Client: The target is FbpC 2, an Fe(3+) ions import ATP-binding protein from Bacillota, and the binder is a 92-residue minibinder. Which surface of the target does the binder cover?
Target sequence: MYPLLVENMTDEEAYIQNLNIEVNSKEVCFFMCGENFGRILFEIFCGYRKPKTDEIFVCNKDWLDLDENSRSLLNRRLFGIAAEEFPLIEFMTIEENISMPSLLDGDKTNIEELVKAFDIGYLLQKYPSDLNHREEMRCICARAFSGGRKVVVIFDLFKRMQEQSKAELAILTYHAAKSLGISALYISEDLDENYGAYDFIYKYRPEKKEFSIIDFRA
Starting binder: REEEAFERLKRKFKGVKEYERRRRRDKDEDISRQAAFIFDFKGGLVVVVVSYNLKKGKVEIRPIVFYAPPSAVEEDEEFKEFVEFAEEEFSR

A model of the two together, with the target as the first chain:
Amino acid sequence: MYPLLVENMTDEEAYIQNLNIEVNSKEVCFFMCGENFGRILFEIFCGYRKPKTDEIFVCNKDWLDLDENSRSLLNRRLFGIAAEEFPLIEFMTIEENISMPSLLDGDKTNIEELVKAFDIGYLLQKYPSDLNHREEMRCICARAFSGGRKVVVIFDLFKRMQEQSKAELAILTYHAAKSLGISALYISEDLDENYGAYDFIYKYRPEKKEFSIIDFRA
Amino acid sequence: REEEAFERLKRKFKGVKEYERRRRRDKDEDISRQAAFIFDFKGGLVVVVVSYNLKKGKVEIRPIVFYAPPSAVEEDEEFKEFVEFAEEEFSR
């Protein structure tokens, strides 16, 4: 069973050839890549871009057999997204923000588990304007894990953070993914491969138009 | 009066969750009443923020789009109908 399985993905604009991705349940994966390529991966996962690929399965469903609206719906129900394009909504409390993605699908919000995993209980009744940047990023990540999500994509969320803050958030999110039983994908050029926050890393090699893998699971 | 407009919007459109947020300042001169309307749109999730400025008597309607291209929402006839209905309700 694969939250995400991609075979032989090619995207000429991203200069990607023969990309194979396998993310199993509860695995945390880091796609170490530049901003242009990372943006393309993000657009694919958001459903904005259809890749050329032999197979792409999301939670064992054939993603390529879906029309555009059905892909967006599948991604909305199965993917959590933490990115600057998905901001906290200023006039809603943090608790309301975290629960918001689940409202349309009738999913129960796992707020108590998220409070424990992300240490955000003291923030729930605050508004986004009351938060510092570190707290804001932590809440954006927590929202991505809400409801019945199977995979969380964290896109380029670390680029304006100090080194220690990046490490803290990445490590916190890694442990949250493990404790909640949800797989996570970091897409970033700003994370250090040695933070100890990943099961494996896909590292893009532009000269070969392919990814190499660094596996920490052993 | 603005309360009646928000109530008509709630009755007209499903997925409504209303939030009131006053602007924070040393003086209470910029008071806005806001509601968020959450839609299933072509598989995506769209949060439409309707903000009524009580002092200026003006409404602002802004979509925040998740999992769908923003341009597709702006061109959608159902979204356009929502915007037109909301603007009419707050102009009474």

Consultant: It covers a largely greasy patch with a few charges. On the target, a loop supplies Phe86, Pro87, Ile89, Phe91 and Met92, a helix adds Met100 and Leu104, and strands add Phe79 and Ile81. Arg76 and Glu96 bring opposite charges. The binder meets this with four strands and the loop at its residues 67 to 69. Structures and outcomes here are computed, not measured: a structure prediction model scores each interface, and that score decides each call on binding.

Client: Trial 1 is F39Y + G43D. On the binder, Phe39 sits in strand 2 and Gly43 in the loop after it. How does the pair do?

Consultant: It underperforms in silico, so the starting design stays the incumbent. Before the change, Phe39 only brushes the target's Leu104, while Gly43 makes a backbone hydrogen bond to Arg76. Afterwards the model no longer places the binder with confidence, so no new contacts can be read. One possible reason is that Gly43 has little room for a side chain.

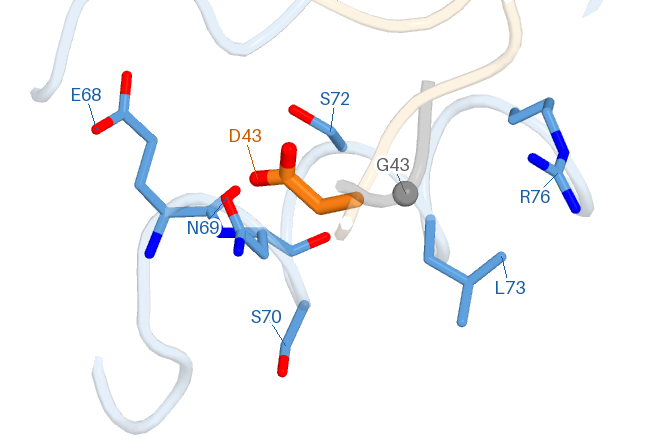
Close-up of G43D laid onto the earlier design's pose, near the target's Asn69, Ser72 and Arg76, with the old side chain gray, the new one orange and target residues blue. Here and below, any dashes link polar atoms that lie close in one sampled model; the text counts only contacts that most of the models share.

Client: Trial 2 is Y19K + F66S, in strands 1 and 4. What happens there?

Consultant: The pair scores below the incumbent, which stays. Tyr19 starts out against the target's Met92 and Glu96, and Phe66 against Phe86 and Met100. With both mutations the predicted placement is again too uncertain to read. Serine is small and polar, so it probably serves poorly beside Phe86 and Met100, but the trial cannot separate the two changes.

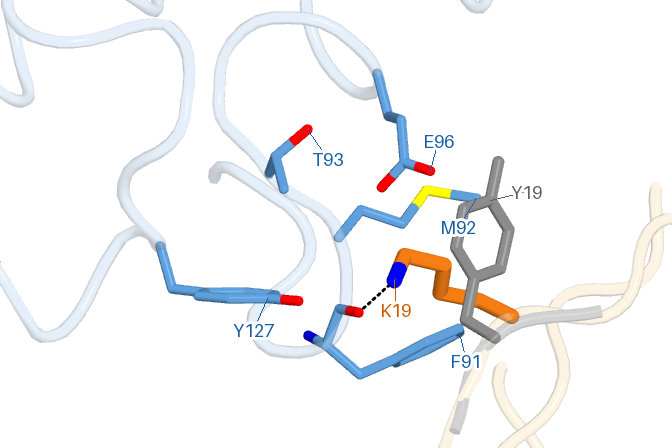
Close-up of Y19K near the target's Phe91, Met92 and Glu96.

Client: And trial 3, D40Q + V47A? Asp40 is in strand 2 and Val47 in strand 3.

Consultant: Predicted binding is reduced, and the incumbent holds. Asp40 forms a salt bridge with the target's Arg76; Gln40, being neutral, cannot, and only grazes Arg76 and Leu104. Val47 packs against Ile89 and Met100, whereas the smaller Ala47 keeps just a light touch on Ile89. Backbone hydrogen bonds from Gly43 and Gly44 to Arg76, and from Tyr67 to Ser72, also disappear.

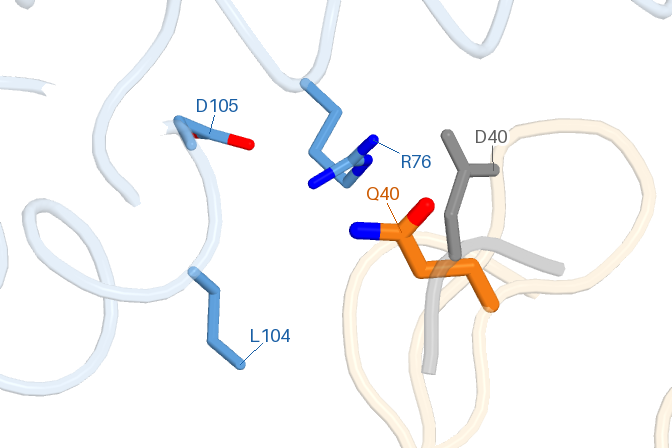
Close-up of D40Q near the target's Arg76 and Leu104.

Client: Trial 4 puts methionine at two neighbors, F66M + Y67M. Is that a fair swap?

Consultant: It is inferior by the score, so the incumbent is unchanged. Phe66 packs on Phe86 and Met100, but Met66 makes only light contacts with Tyr48, Phe86 and Arg143. Met67 still covers Asn75, Arg76 and Ile81, yet loses Phe86, the backbone bond to Ser72 and the side-chain hydrogen bond to the backbone of Phe79. Methionine has no hydroxyl to make that last bond.

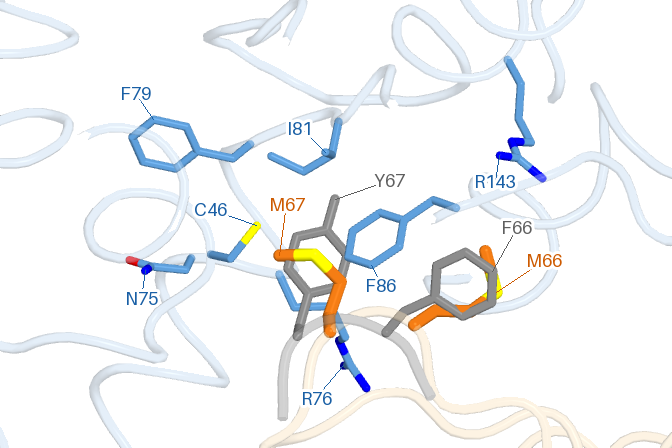
Close-up of F66M + Y67M near the target's Asn75, Arg76, Ile81 and Phe86.

Client: Trial 5 is I64F + F66Y, both in strand 4. Where does it land?

Consultant: It outperforms the incumbent in silico and replaces it. Ile64 packs on the target's Ile89, while Phe64 packs on Pro87 instead. Tyr66 keeps Phe86 and Met100, and Tyr67 gives up its contact with Phe86. These shifts are modest and don't show which mutation matters.

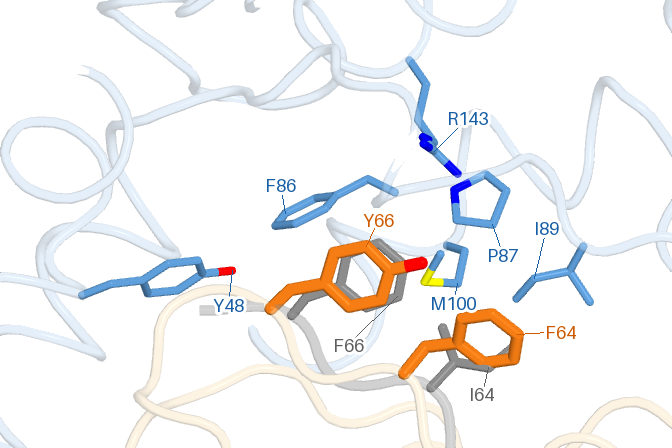
Close-up of I64F + F66Y near the target's Phe86, Pro87, Ile89 and Met100.

Client: On that new incumbent, trial 6 is Y67F + P69N, in the loop. What does removing the Tyr67 hydroxyl do?

Consultant: The pair is predicted to be advantageous and becomes the incumbent. Phe67 loses the side-chain bond to the backbone of Phe79, but still packs on Asn75, Arg76, Phe79 and Ile81, adds Cys46 and keeps its backbone bond to Ser72. Asn69 packs on Tyr48, which Pro69 only grazes. Probably the ring at 67 matters more than its hydroxyl.

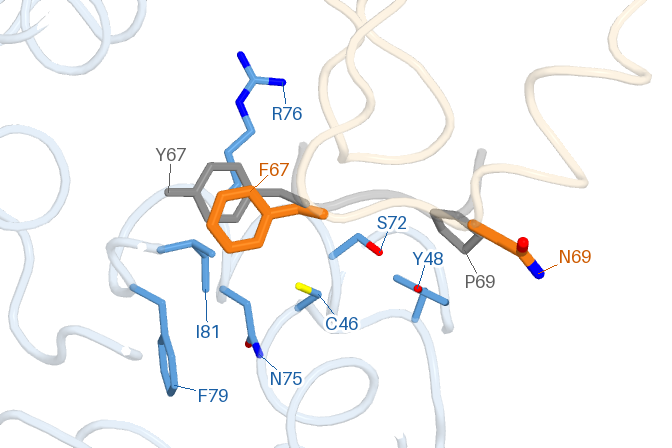
Close-up of Y67F + P69N near the target's Cys46, Tyr48, Ser72, Phe79 and Ile81.

Client: Trial 7 is V16F + I38V. Val16 is in a loop with no steady target contact, and Ile38 packs on Leu104. Any effect?

Consultant: It scores above the incumbent and takes its place. The contacts don't explain why: Phe16 still has no steady partner, and Val38 keeps Leu104. The one gain is elsewhere, with the binder's Glu20 now packing on Met92.

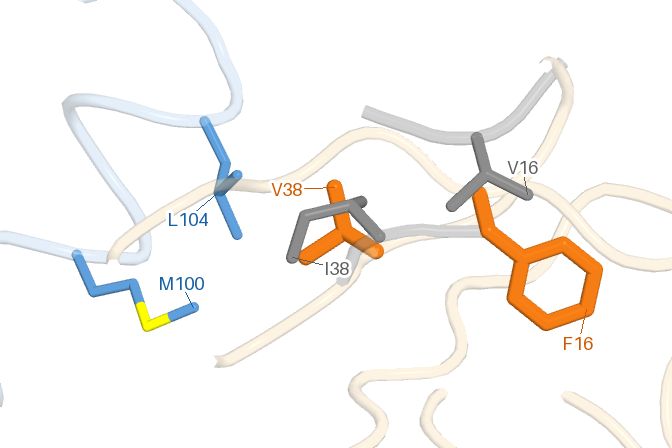
Close-up of V16F + I38V near the target's Met100 and Leu104.

Client: Trial 8 joins three mutations, Y19M + Q34W + K42N. By now Tyr19 packs on Met100 and Leu104. How do they fare?

Consultant: Together they underperform, and the incumbent remains. Yet Met19 keeps both partners and adds Met92, Trp34 holds Phe91 and adds Met92, and Asn42 stays on Asn69. Glu20 loses Met92 and Arg22 loses Phe91, but Leu45 and Phe64 gain contacts. The contact list gives no clear reason for the drop.

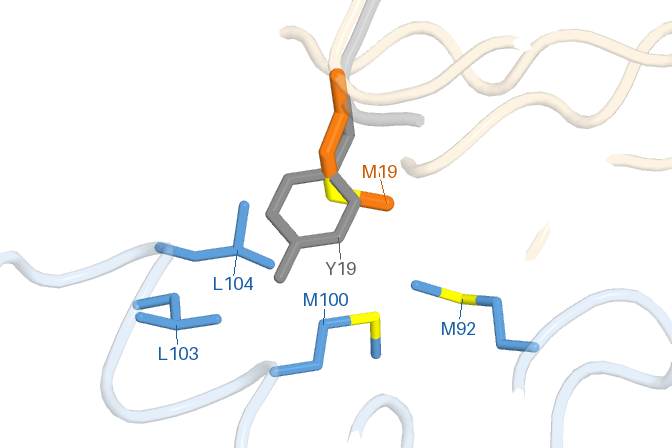
Close-up of Y19M near the target's Met92, Met100 and Leu104.

Client: Trial 9 offers a positive charge near Glu96, with Y19R + V65Q. Does it pay?

Consultant: Not by the score: predicted binding is reduced and the incumbent stays. Arg19 does form a salt bridge with Glu96, hydrogen-bonds to the backbone of Phe91, and packs on Phe91 and Tyr127. But it leaves Met100 and Leu104, the whole pose shifts, and Phe16 moves onto those residues. Gln65, like Val65, only grazes Phe86. The new charge pairing evidently doesn't make up for the rest.

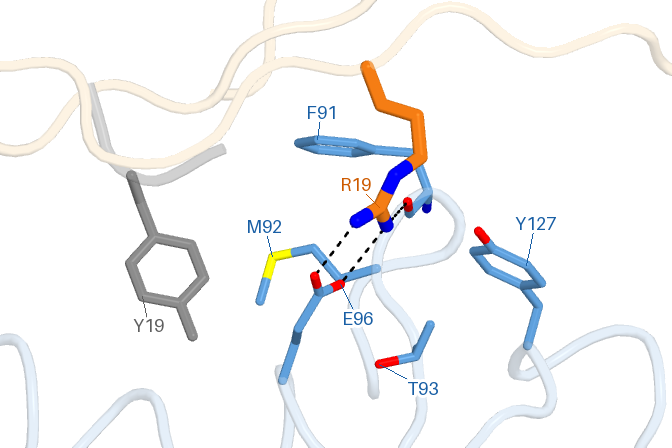
Close-up of Y19R, with the old binder laid onto the new pose, near the target's Phe91, Glu96 and Tyr127.

Client: Trial 10 is Y19I + F67D. What becomes of the loop contacts?

Consultant: Most vanish, and the pair is predicted to be highly damaging, so the incumbent stands. Asp67 packs only on Arg76, losing Cys46, Asn75, Phe79, Ile81 and the backbone bond to Ser72. Ile19 keeps Met100 but not Leu104. Asp40's salt bridge with Arg76 goes too. A charged side chain is likely a poor match for Phe79 and Ile81.

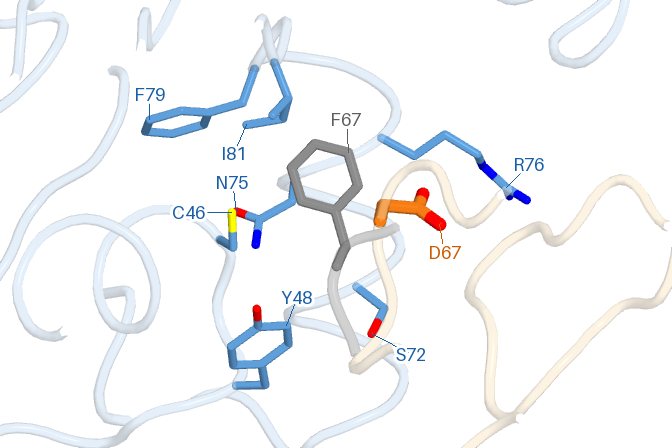
Close-up of F67D near the target's Cys46, Arg76, Phe79 and Ile81.

Client: Trial 11 replaces two rings in strand 4, with F64V + Y66I. Are aliphatic side chains enough?

Consultant: This pair is inferior by the score, and the incumbent is kept. Val64 merely touches Pro87, and Ile66 merely touches Ile81 and Phe86, where the rings had packed firmly. Smaller side chains probably cover less here. Phe67 also loses its backbone bond to Ser72, although Arg22 gains a hydrogen bond to the backbone of Phe91.

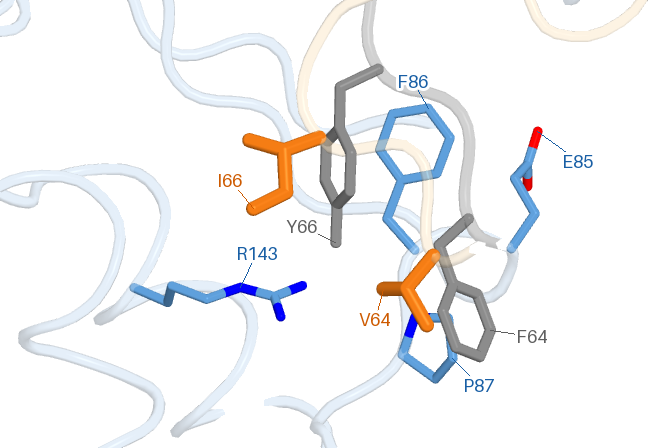
Close-up of F64V + Y66I near the target's Phe86 and Pro87.

Client: Trial 12 brings the hydroxyl back, as V65I + F67Y. Does it help?

Consultant: Predicted binding is essentially unchanged, so the incumbent is retained. Tyr67 regains the hydrogen bond to the backbone of Phe79 but no longer packs on Phe79 itself; its other contacts remain. Ile65 still only grazes Phe86. The gain and the loss may roughly cancel.

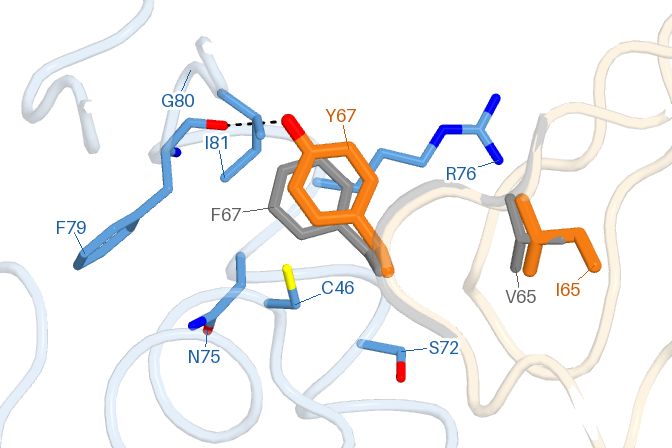
Close-up of V65I + F67Y near the target's Cys46, Arg76, Phe79 and Ile81.

Client: Trial 13 is Y19F + L45Q + F67A. What does the score say?

Consultant: It falls far below the incumbent, which stays. Phe19 keeps Met100 and Leu104, and Gln45 holds Arg76 and adds Leu104. Ala67 keeps Asn75, Arg76 and the Ser72 backbone bond but loses Cys46, Phe79 and Ile81. The small alanine is a plausible culprit, though the trial doesn't isolate it.

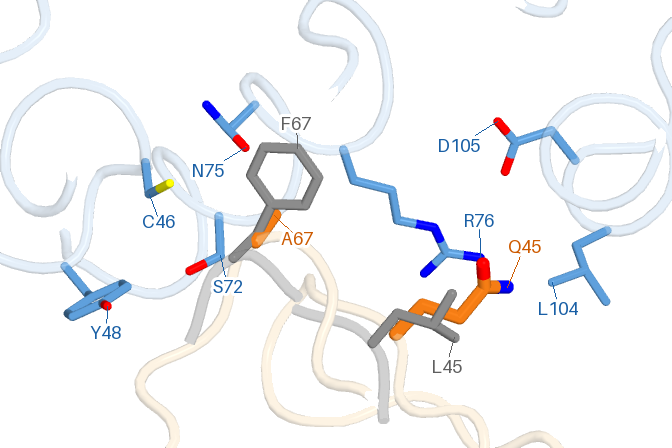
Close-up of L45Q + F67A near the target's Cys46, Asn75, Arg76 and Leu104.

Client: Trial 14 is A35L + G43E, which revisits the glycine. Is glutamate accepted?

Consultant: The pair is far inferior by the score, and the incumbent holds. Glu43 only grazes Arg76, where Gly43 also touched Asn69, Ser72 and Leu73. Leu35 loses Ala35's faint contact with Phe91, Glu20 drops Phe91 and Met92, and Phe67 loses its bond to Ser72. As with G43D, a side chain at 43 may simply not fit well.

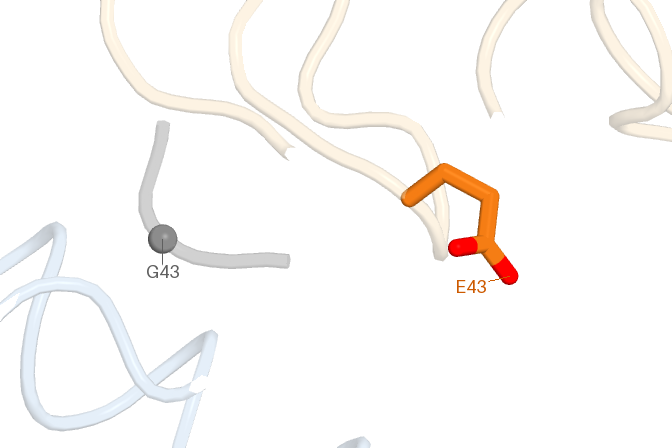
Close-up of G43E, with the old binder laid onto the new pose and no target residue close enough to be drawn.

Client: Trial 15 trims three positions, with Y19V + Q34S + F64I. How costly is that?

Consultant: The set is tolerated, scoring about level, so the incumbent is not replaced. Val19 keeps Leu104 but loses Met100, Ser34 still packs on Phe91, and Ile64 packs on Phe86 as well as Pro87. Enough greasy contact apparently survives.

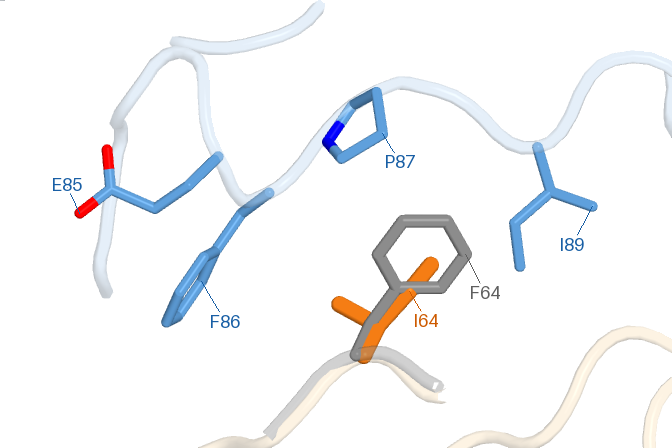
Close-up of F64I near the target's Phe86, Pro87 and Ile89.

Client: Trial 16 is E20L + R24W + K42N. Glu20 packs on Phe91 and Met92 but lies close to Glu96, and Arg24 has no steady contact. What changes?

Consultant: The trio is superior by the score and becomes the incumbent. Leu20 keeps Phe91 and Met92 without a negative charge near Glu96, which probably helps. Trp24 packs on Glu90, Phe91 and Tyr127, Asn42 stays on Asn69, and Arg22 gains a hydrogen bond to the backbone of Phe91. The three mutations can't be ranked against one another.

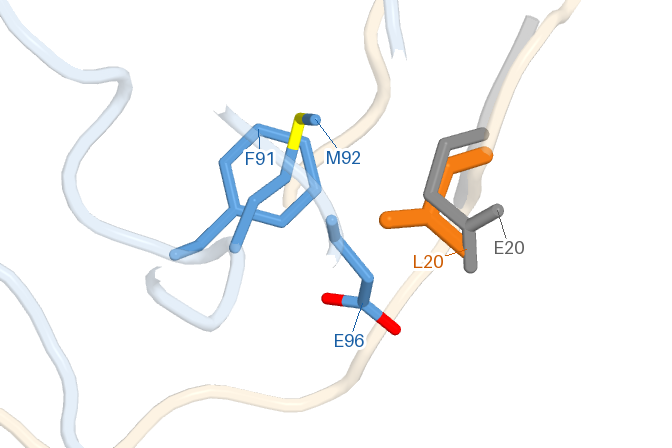
Close-up of E20L near the target's Phe91, Met92 and Glu96.

Client: Which design finishes as the best?

Consultant: The one from trial 16, which scores far above the starting design and has a confidently predicted interface. It carries V16F, E20L, R24W, I38V, K42N, I64F, F66Y, Y67F and P69N.
Final binder: REEEAFERLKRKFKGFKEYLRRRWRDKDEDISRQAAFVFDFNGGLVVVVVSYNLKKGKVEIRPFVYFANPSAVEEDEEFKEFVEFAEEEFSR

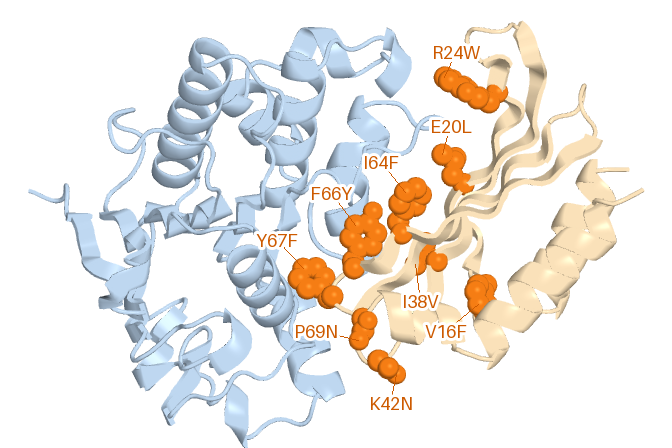
The whole final complex, with the target pale blue, the binder pale orange and the side chains that differ from the start as orange spheres.

Client: So what does this target want from a binder?

Consultant: The predictions favor an aromatic at binder position 67, over Cys46, Phe79 and Ile81: Phe and Tyr do well, while Met, Asp and Ala all appear in losing sets. They favor an aromatic at 66 against Phe86, and Phe or Ile at 64 against Pro87, with Val looking weaker. Around Phe91, they favor Leu20 and Trp24, and no negative charge at 20 near Glu96. For Arg76, they favor keeping Asp40 for its salt bridge and glycine at 43, since both acidic replacements there sit in losing sets. Position 19 is less clear: Tyr stays, Val is tolerated in company, and Lys and Arg appear only in losing sets. Asn42 occurs in both a losing and a winning set, so it settles little. Nearly every lesson comes from mutations made together, so each is a lead to test singly, and whether any of these designs really binds is unknown.